# Side-chain swaps in a minibinder for DNA polymerase III subunit theta

Our target was DNA polymerase III subunit theta from Escherichia coli O157:H7.

Target sequence: MLKNLAKLDQTEMDKVNVDLAAAGVAFKERYNMPVIAEAVEREQPEHLRSWFRERLIAHRLASVNLSRLPYEPKLK

Starting binder sequence: SKEVIEALAGGMTAAMALAVSKGAGDEELKEEILEILDELEKEAEDYPNLKELIKEFREVVKKMSEINKYEAIDKTMKIKFDFQDEVKELLN

Every structure and every change in binding that follows was computed rather than measured.

## Step 1: L18→A, G25→K, E71→K, M77→F

On a quick pass, these swaps seemed to hurt predicted binding. They trimmed a leucine and added a charge in binder helix 1, while reversing a charge and adding a ring in helix 4. Neither design could be placed reliably on the target, so contacts offered no explanation. The starting design remained the parent, meaning the best design so far.

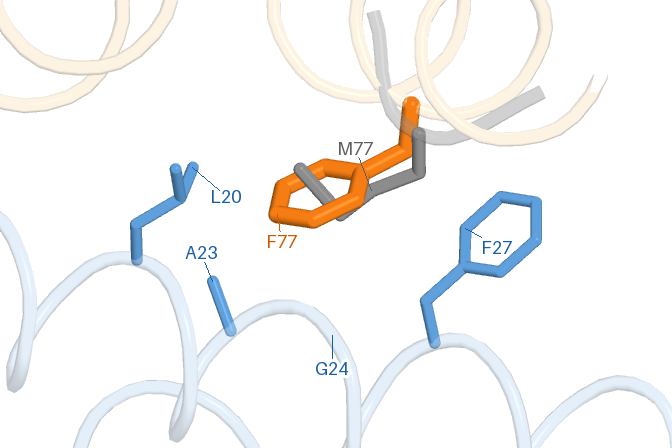
M77→F near target L20, A23, G24 and F27, with the old side chain gray, the new one orange and target residues blue. Dashes in these pictures mark polar contacts in a single prediction; the description keeps to bonds found in a majority of the models.

## Step 2: A14→K, E32→D, I36→D

Predicted binding after these swaps improved greatly, and a defined complex emerged. From helix 1, binder K14 lay against target L2, L5 and M13 and hydrogen-bonded to the L5 backbone. From helix 2, binder D36 hydrogen-bonded to the backbone of target K3, N4 and L5 and to the N4 side chain, while binder D32 made a backbone hydrogen bond to target N4.

Why might that help? Aspartate is good at capping the exposed backbone NH groups where a helix begins, and lysine offers a greasy stem with a polar tip. No swap was tested alone, and all three were carried forward.

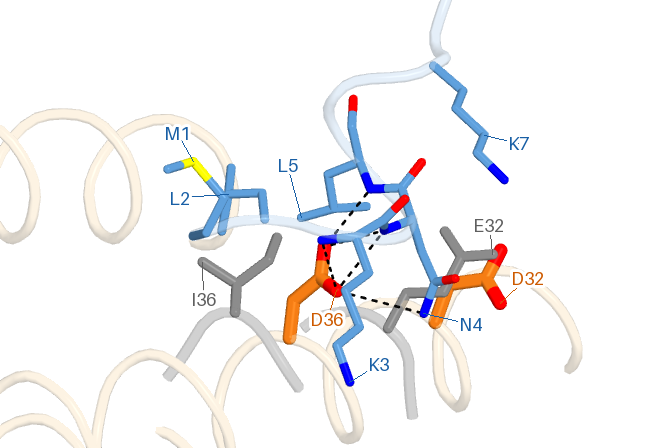
I36→D and E32→D with target M1, L2, K3, N4, L5 and K7.

## Step 3: K42→E, K69→E, K80→H

Once these swaps were made, the binder was predicted to hold the target about as before. Binder positions 42 and 69 had no lasting contact with either charge, which may explain the tolerance. In helix 4, K80 had rested on target L20, whereas histidine only grazed it. The parent stayed.

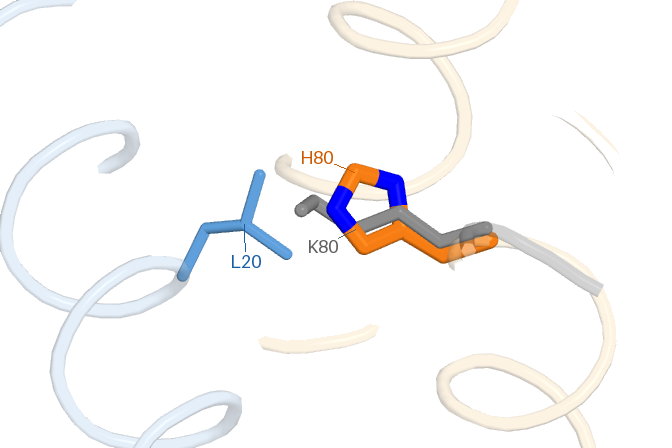
K80→H beside target L20.

## Step 4: K14→Y, S21→Y, D36→I

This variant showed sharply reduced predicted binding, had no dependable pose and was dropped. In the parent, binder K14 and D36 had hydrogen-bonded to the target's N-terminal backbone, and binder S21 to target D19. Isoleucine's side chain cannot make such bonds, and the tyrosines may have been too bulky, though we cannot divide the blame.

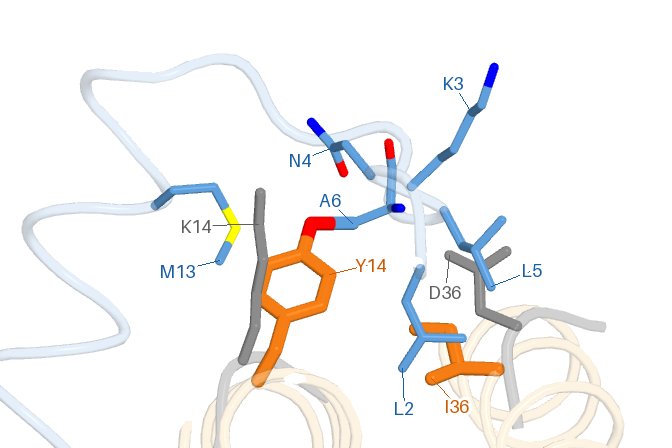
K14→Y and D36→I with target L2, K3, N4, L5, A6 and M13.

## Step 5: I33→F, Y70→F, M77→Y

At first look, this set seemed to hurt modelled binding badly. Binder I33 had touched target L5, binder Y70 had met target A62, and binder M77 had nestled among target L20, A23 and F27. Afterwards, no convincing complex formed. Rigid rings at 33 or 77 may have crowded spaces suited to slimmer side chains. The parent was kept.

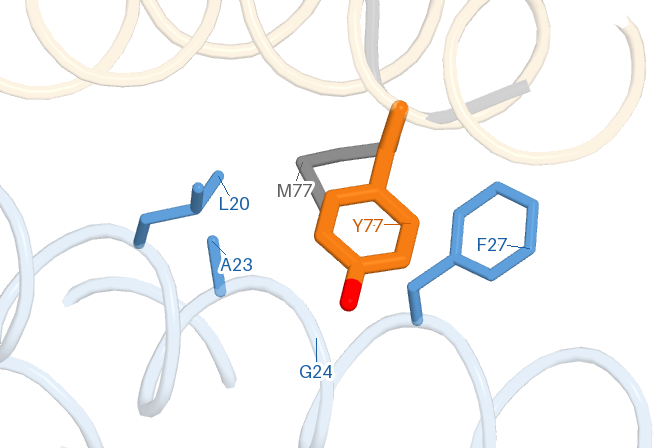
M77→Y with target L20, A23, G24 and F27.

## Step 6: I5→L, Y70→A, I79→V, K80→H

Computed binding after these swaps improved. In binder helix 4, Y70 had leaned on target A62, and the much smaller alanine met target L66 instead. Binder H80 only brushed target L20, and binder positions 5 and 79 made no steady contact. Elsewhere, binder A17 gained target V16, while binder V20 lost target L20.

Removing the ring perhaps let the helices settle together, but that swap was never isolated. All four entered the new parent.

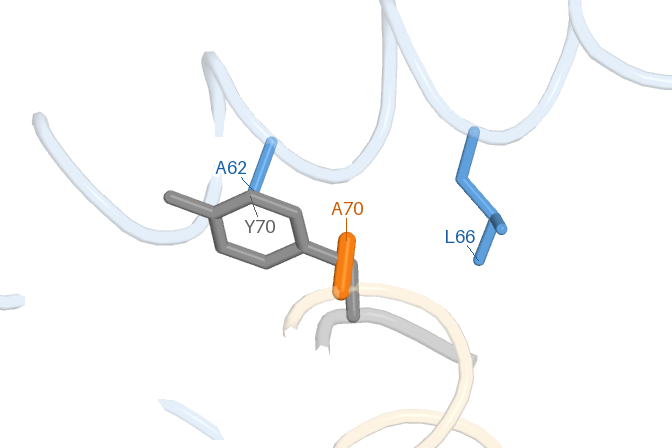
Y70→A with target A62 and L66.

## Step 7: L8→Y, A17→F, F81→E

With these swaps in place, the binder was expected to bind far more loosely, and its placement became uncertain. Binder L8 had hardly reached target M1, but binder A17 had sat against target V16 and L20, probably with little room for a ring. Binder F81 had covered target G24, F27 and K28, a surface glutamate would presumably cover less well. Nothing was carried forward.

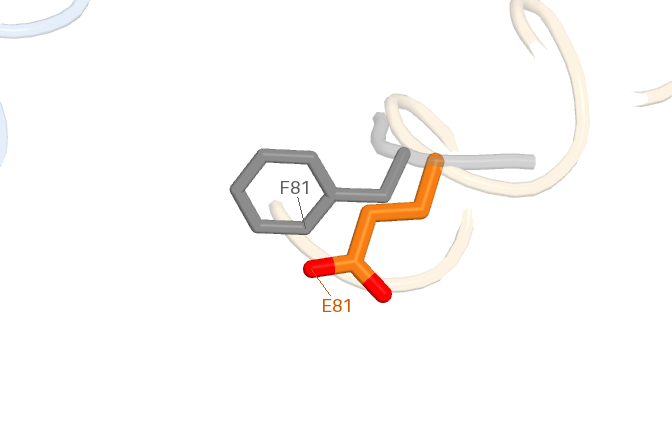
F81→E, with the old binder laid onto the new pose and no target residue near enough to draw.

## Step 8: D32→S, N68→V, E71→A, D74→V

This variant showed much weaker predicted binding and could not be positioned with confidence. Binder N68, in a loop, and E71 had made little or no contact, while D32 had met target N4. Binder D74 had done more, forming a salt bridge with target R30 and a hydrogen bond to target Y31. Valine's side chain can do neither, making it a plausible but unproven culprit. The parent stood.

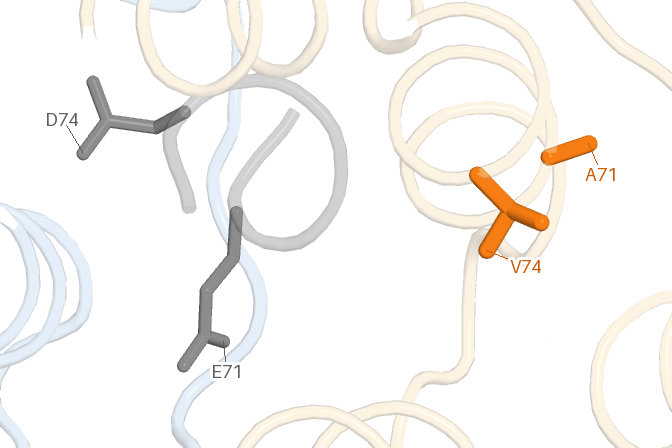
D74→V and E71→A, with the old binder laid onto the new pose and no target residue near enough to draw.

## Step 9: G11→T, E43→L, F81→E

A quick pass suggested that these swaps hurt predicted binding. Binder T11 gained a firmer contact with target L2, while binder L43 slackened against target M1. This time, binder E81 formed a salt bridge with target K28, but gave up the ring's contact with target G24. Binder K14 also slipped off target L2 and L5. The new salt bridge apparently did not cover the losses, and the variant was set aside.

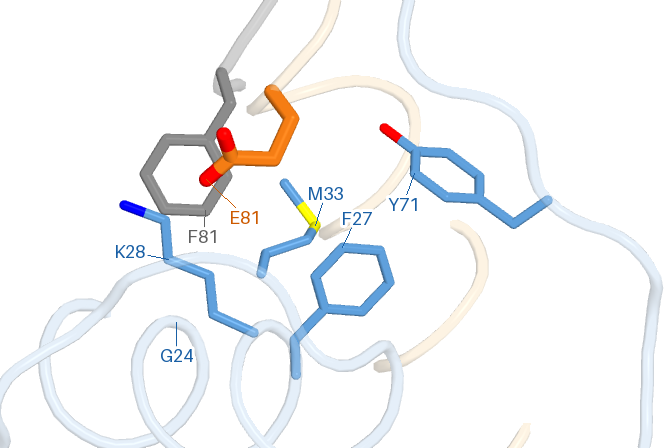
F81→E with target G24, F27, K28, M33 and Y71.

## Step 10: D32→I, E43→I, K78→Q

Modelled binding after these swaps remained comparable, although the binder shifted. The helix 2 isoleucines gave up contacts with target N4 and M1, while binder Q78 kept target F27, reached target Y71 and hydrogen-bonded to target Y31. New contacts with the target's C-terminal tail may have offset the losses at its N-terminus. The parent was unchanged.

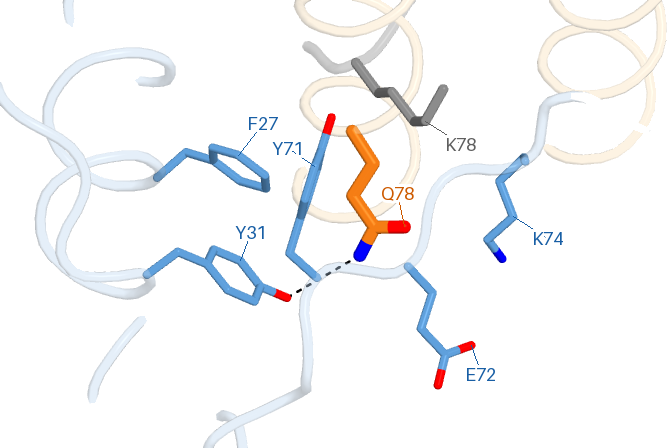
K78→Q with target F27, Y31, Y71, E72 and K74.

## Step 11: K14→R, D32→E, A70→F

Once these swaps were in, the binder was predicted to bind much more loosely. Binder R14 kept target M13 but lost target L2 and L5, including the backbone hydrogen bond. Binder E32 left target N4, and binder F70 met target A62 instead of L66. Preserving charge had not preserved the contacts, though the restored ring at 70 may also have displaced the binder. None was kept.

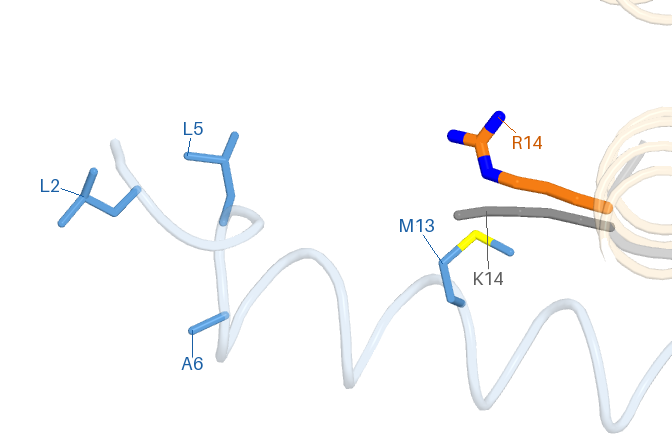
K14→R with target L2, L5, A6 and M13.

## Step 12: M16→W, D36→P, D74→E

This variant showed reduced computed binding and was discarded. Binder W16 made fuller contact with target L20, and binder E74 retained aspartate's partners, including target R30 and Y31. Binder P36, however, lost all hold on the target's N-terminus. Proline cannot cap that backbone and tends to disrupt helices, so it seemed the likeliest cause.

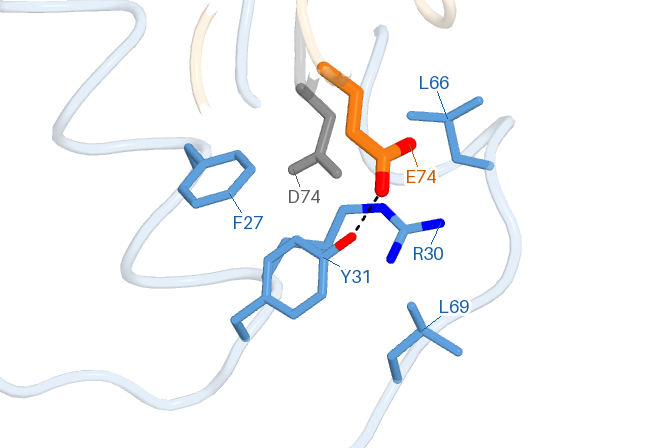
D74→E with target F27, R30, Y31, L66 and L69.

## Step 13: T13→W, L18→F, K78→V

On a first reading, these swaps seemed to hurt predicted binding. Yet binder W13 gained a hydrogen bond to target N17, binder F18 added target E12 to leucine's partners, and binder V78 still met target F27. The cost may have lain elsewhere: binder L40 lost target M1, and binder D74 no longer nestled against target Y31. Perhaps the larger rings disturbed the overall fit. The parent stayed.

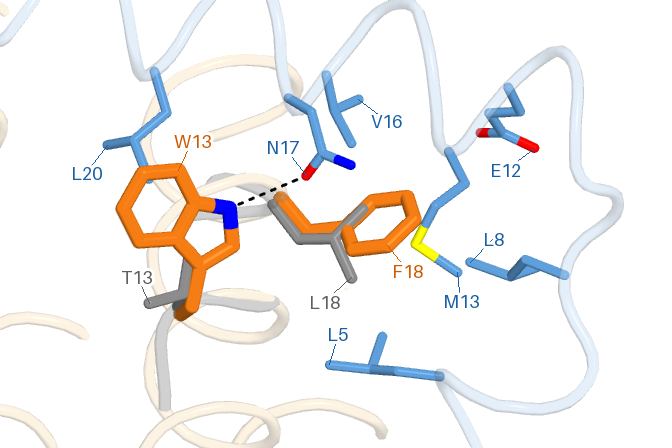
L18→F and T13→W with target L5, L8, E12, M13, V16, N17 and L20.

## Step 14: A7→I, L18→I, D32→E

Predicted binding after these swaps stayed about level, so the parent was retained. Binder position 7 still only skimmed target M1. Binder I18 kept target L5, L8 and M13 but lost V16, suggesting some tolerance for a similar hydrophobic shape. Binder E32 held on to target N4 here, so glutamate need not break that contact as it appeared to in step 11.

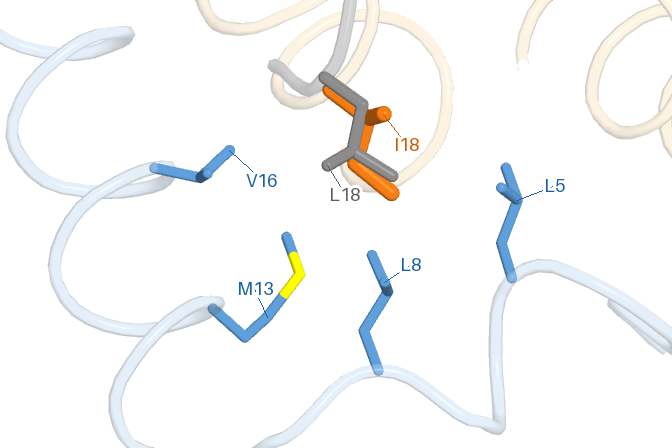
L18→I with target L5, L8, M13 and V16.

## Step 15: A15→W, D32→N, E71→I, F81→Q

With these swaps made, the binder was expected to bind more loosely. Binder W15 and I71 made only glancing contacts, and binder N32 traded target N4 for L2. Binder Q81 left target G24, F27 and K28 for M33. That again suggested a preference for a ring at 81, although binder L18 also lost target L5 and L8. The set was dropped.

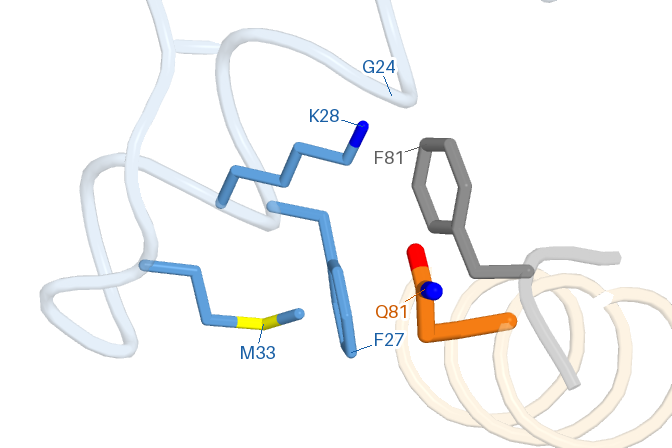
F81→Q with target G24, F27, K28 and M33.

## Step 16: A9→L, A24→S, G25→S

This variant showed slightly improved predicted binding. None of these helix 1 positions had a lasting target contact before or after, so direct contacts did not explain the gain. Elsewhere, binder A70 added target A62 and binder H80 settled onto target L20, while binder D36 eased away from target L5 but kept its hydrogen bond there. All three swaps joined the parent.

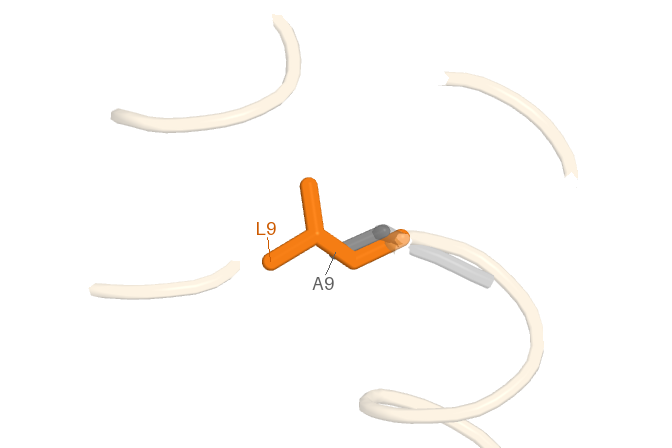
A9→L, with no target residue near enough to draw.

## Step 17: A15→L, D46→N, E52→K

On a quick pass, these swaps seemed neutral for predicted binding. Binder positions 46, in a loop, and 52, in helix 3, stayed out of steady contact. Binder L15 reached target L2 and L5, where alanine had scarcely touched L5. Meanwhile, neighbouring binder K14 lost target L2 and its backbone hydrogen bond to target L5, so gains and losses may have cancelled. The parent stood.

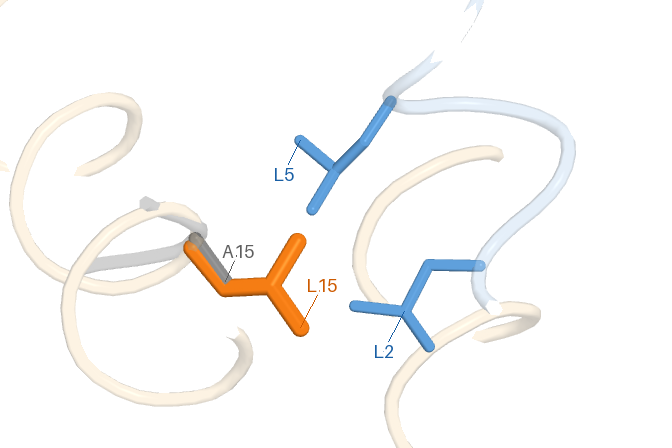
A15→L with target L2 and L5.

## What this target wants from a binder

The best design came from step 16: SKEVLEALLGGMTKAMALAVSKGSSDEELKEDILEDLDELEKEAEDYPNLKELIKEFREVVKKMSEINKAEAIDKTMKVHFDFQDEVKELLN

It carried I5→L, A9→L, A14→K, A24→S, G25→S, E32→D, I36→D, Y70→A, I79→V and K80→H. Its predicted binding was far better than the starting design's, with moderate confidence in the interface.

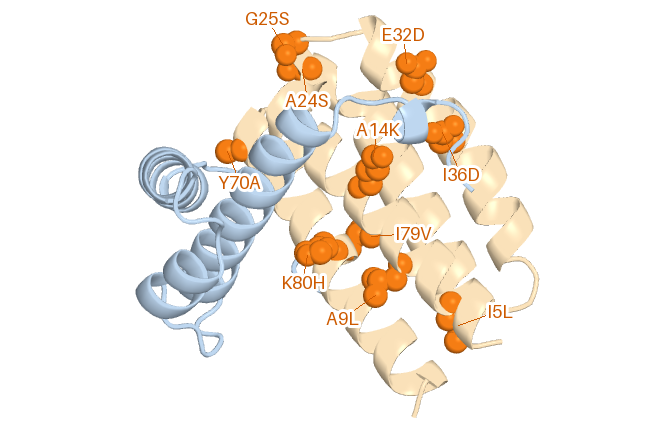
The whole final complex, with the target pale blue, the binder pale orange and side chains that differ from the start as orange spheres.

Because swaps always came in groups, the lessons for single positions are inferences. Around the target's N-terminus, the predictions favored aspartate at binder position 36 to cap the backbone, lysine at 14 to combine hydrophobic contact with a hydrogen bond, and leucine or isoleucine at 18. Position 32 was more forgiving. Further along, binder S21 and K22 supplied polar partners for target D19 and E12.

On binder helix 4, the predictions favored a small residue at 70, an acid at 74 facing target R30 and Y31, flexible methionine at 77 among target L20, A23 and F27, and phenylalanine at 81 over target G24, F27 and K28.

They went against sets that removed the acid at binder position 36 or 74, made 81 polar, or put large rings at 13, 14, 17, 18, 33 or 77. Above all, they favored keeping both patches engaged, since a new contact was often accompanied by the loss of an established one.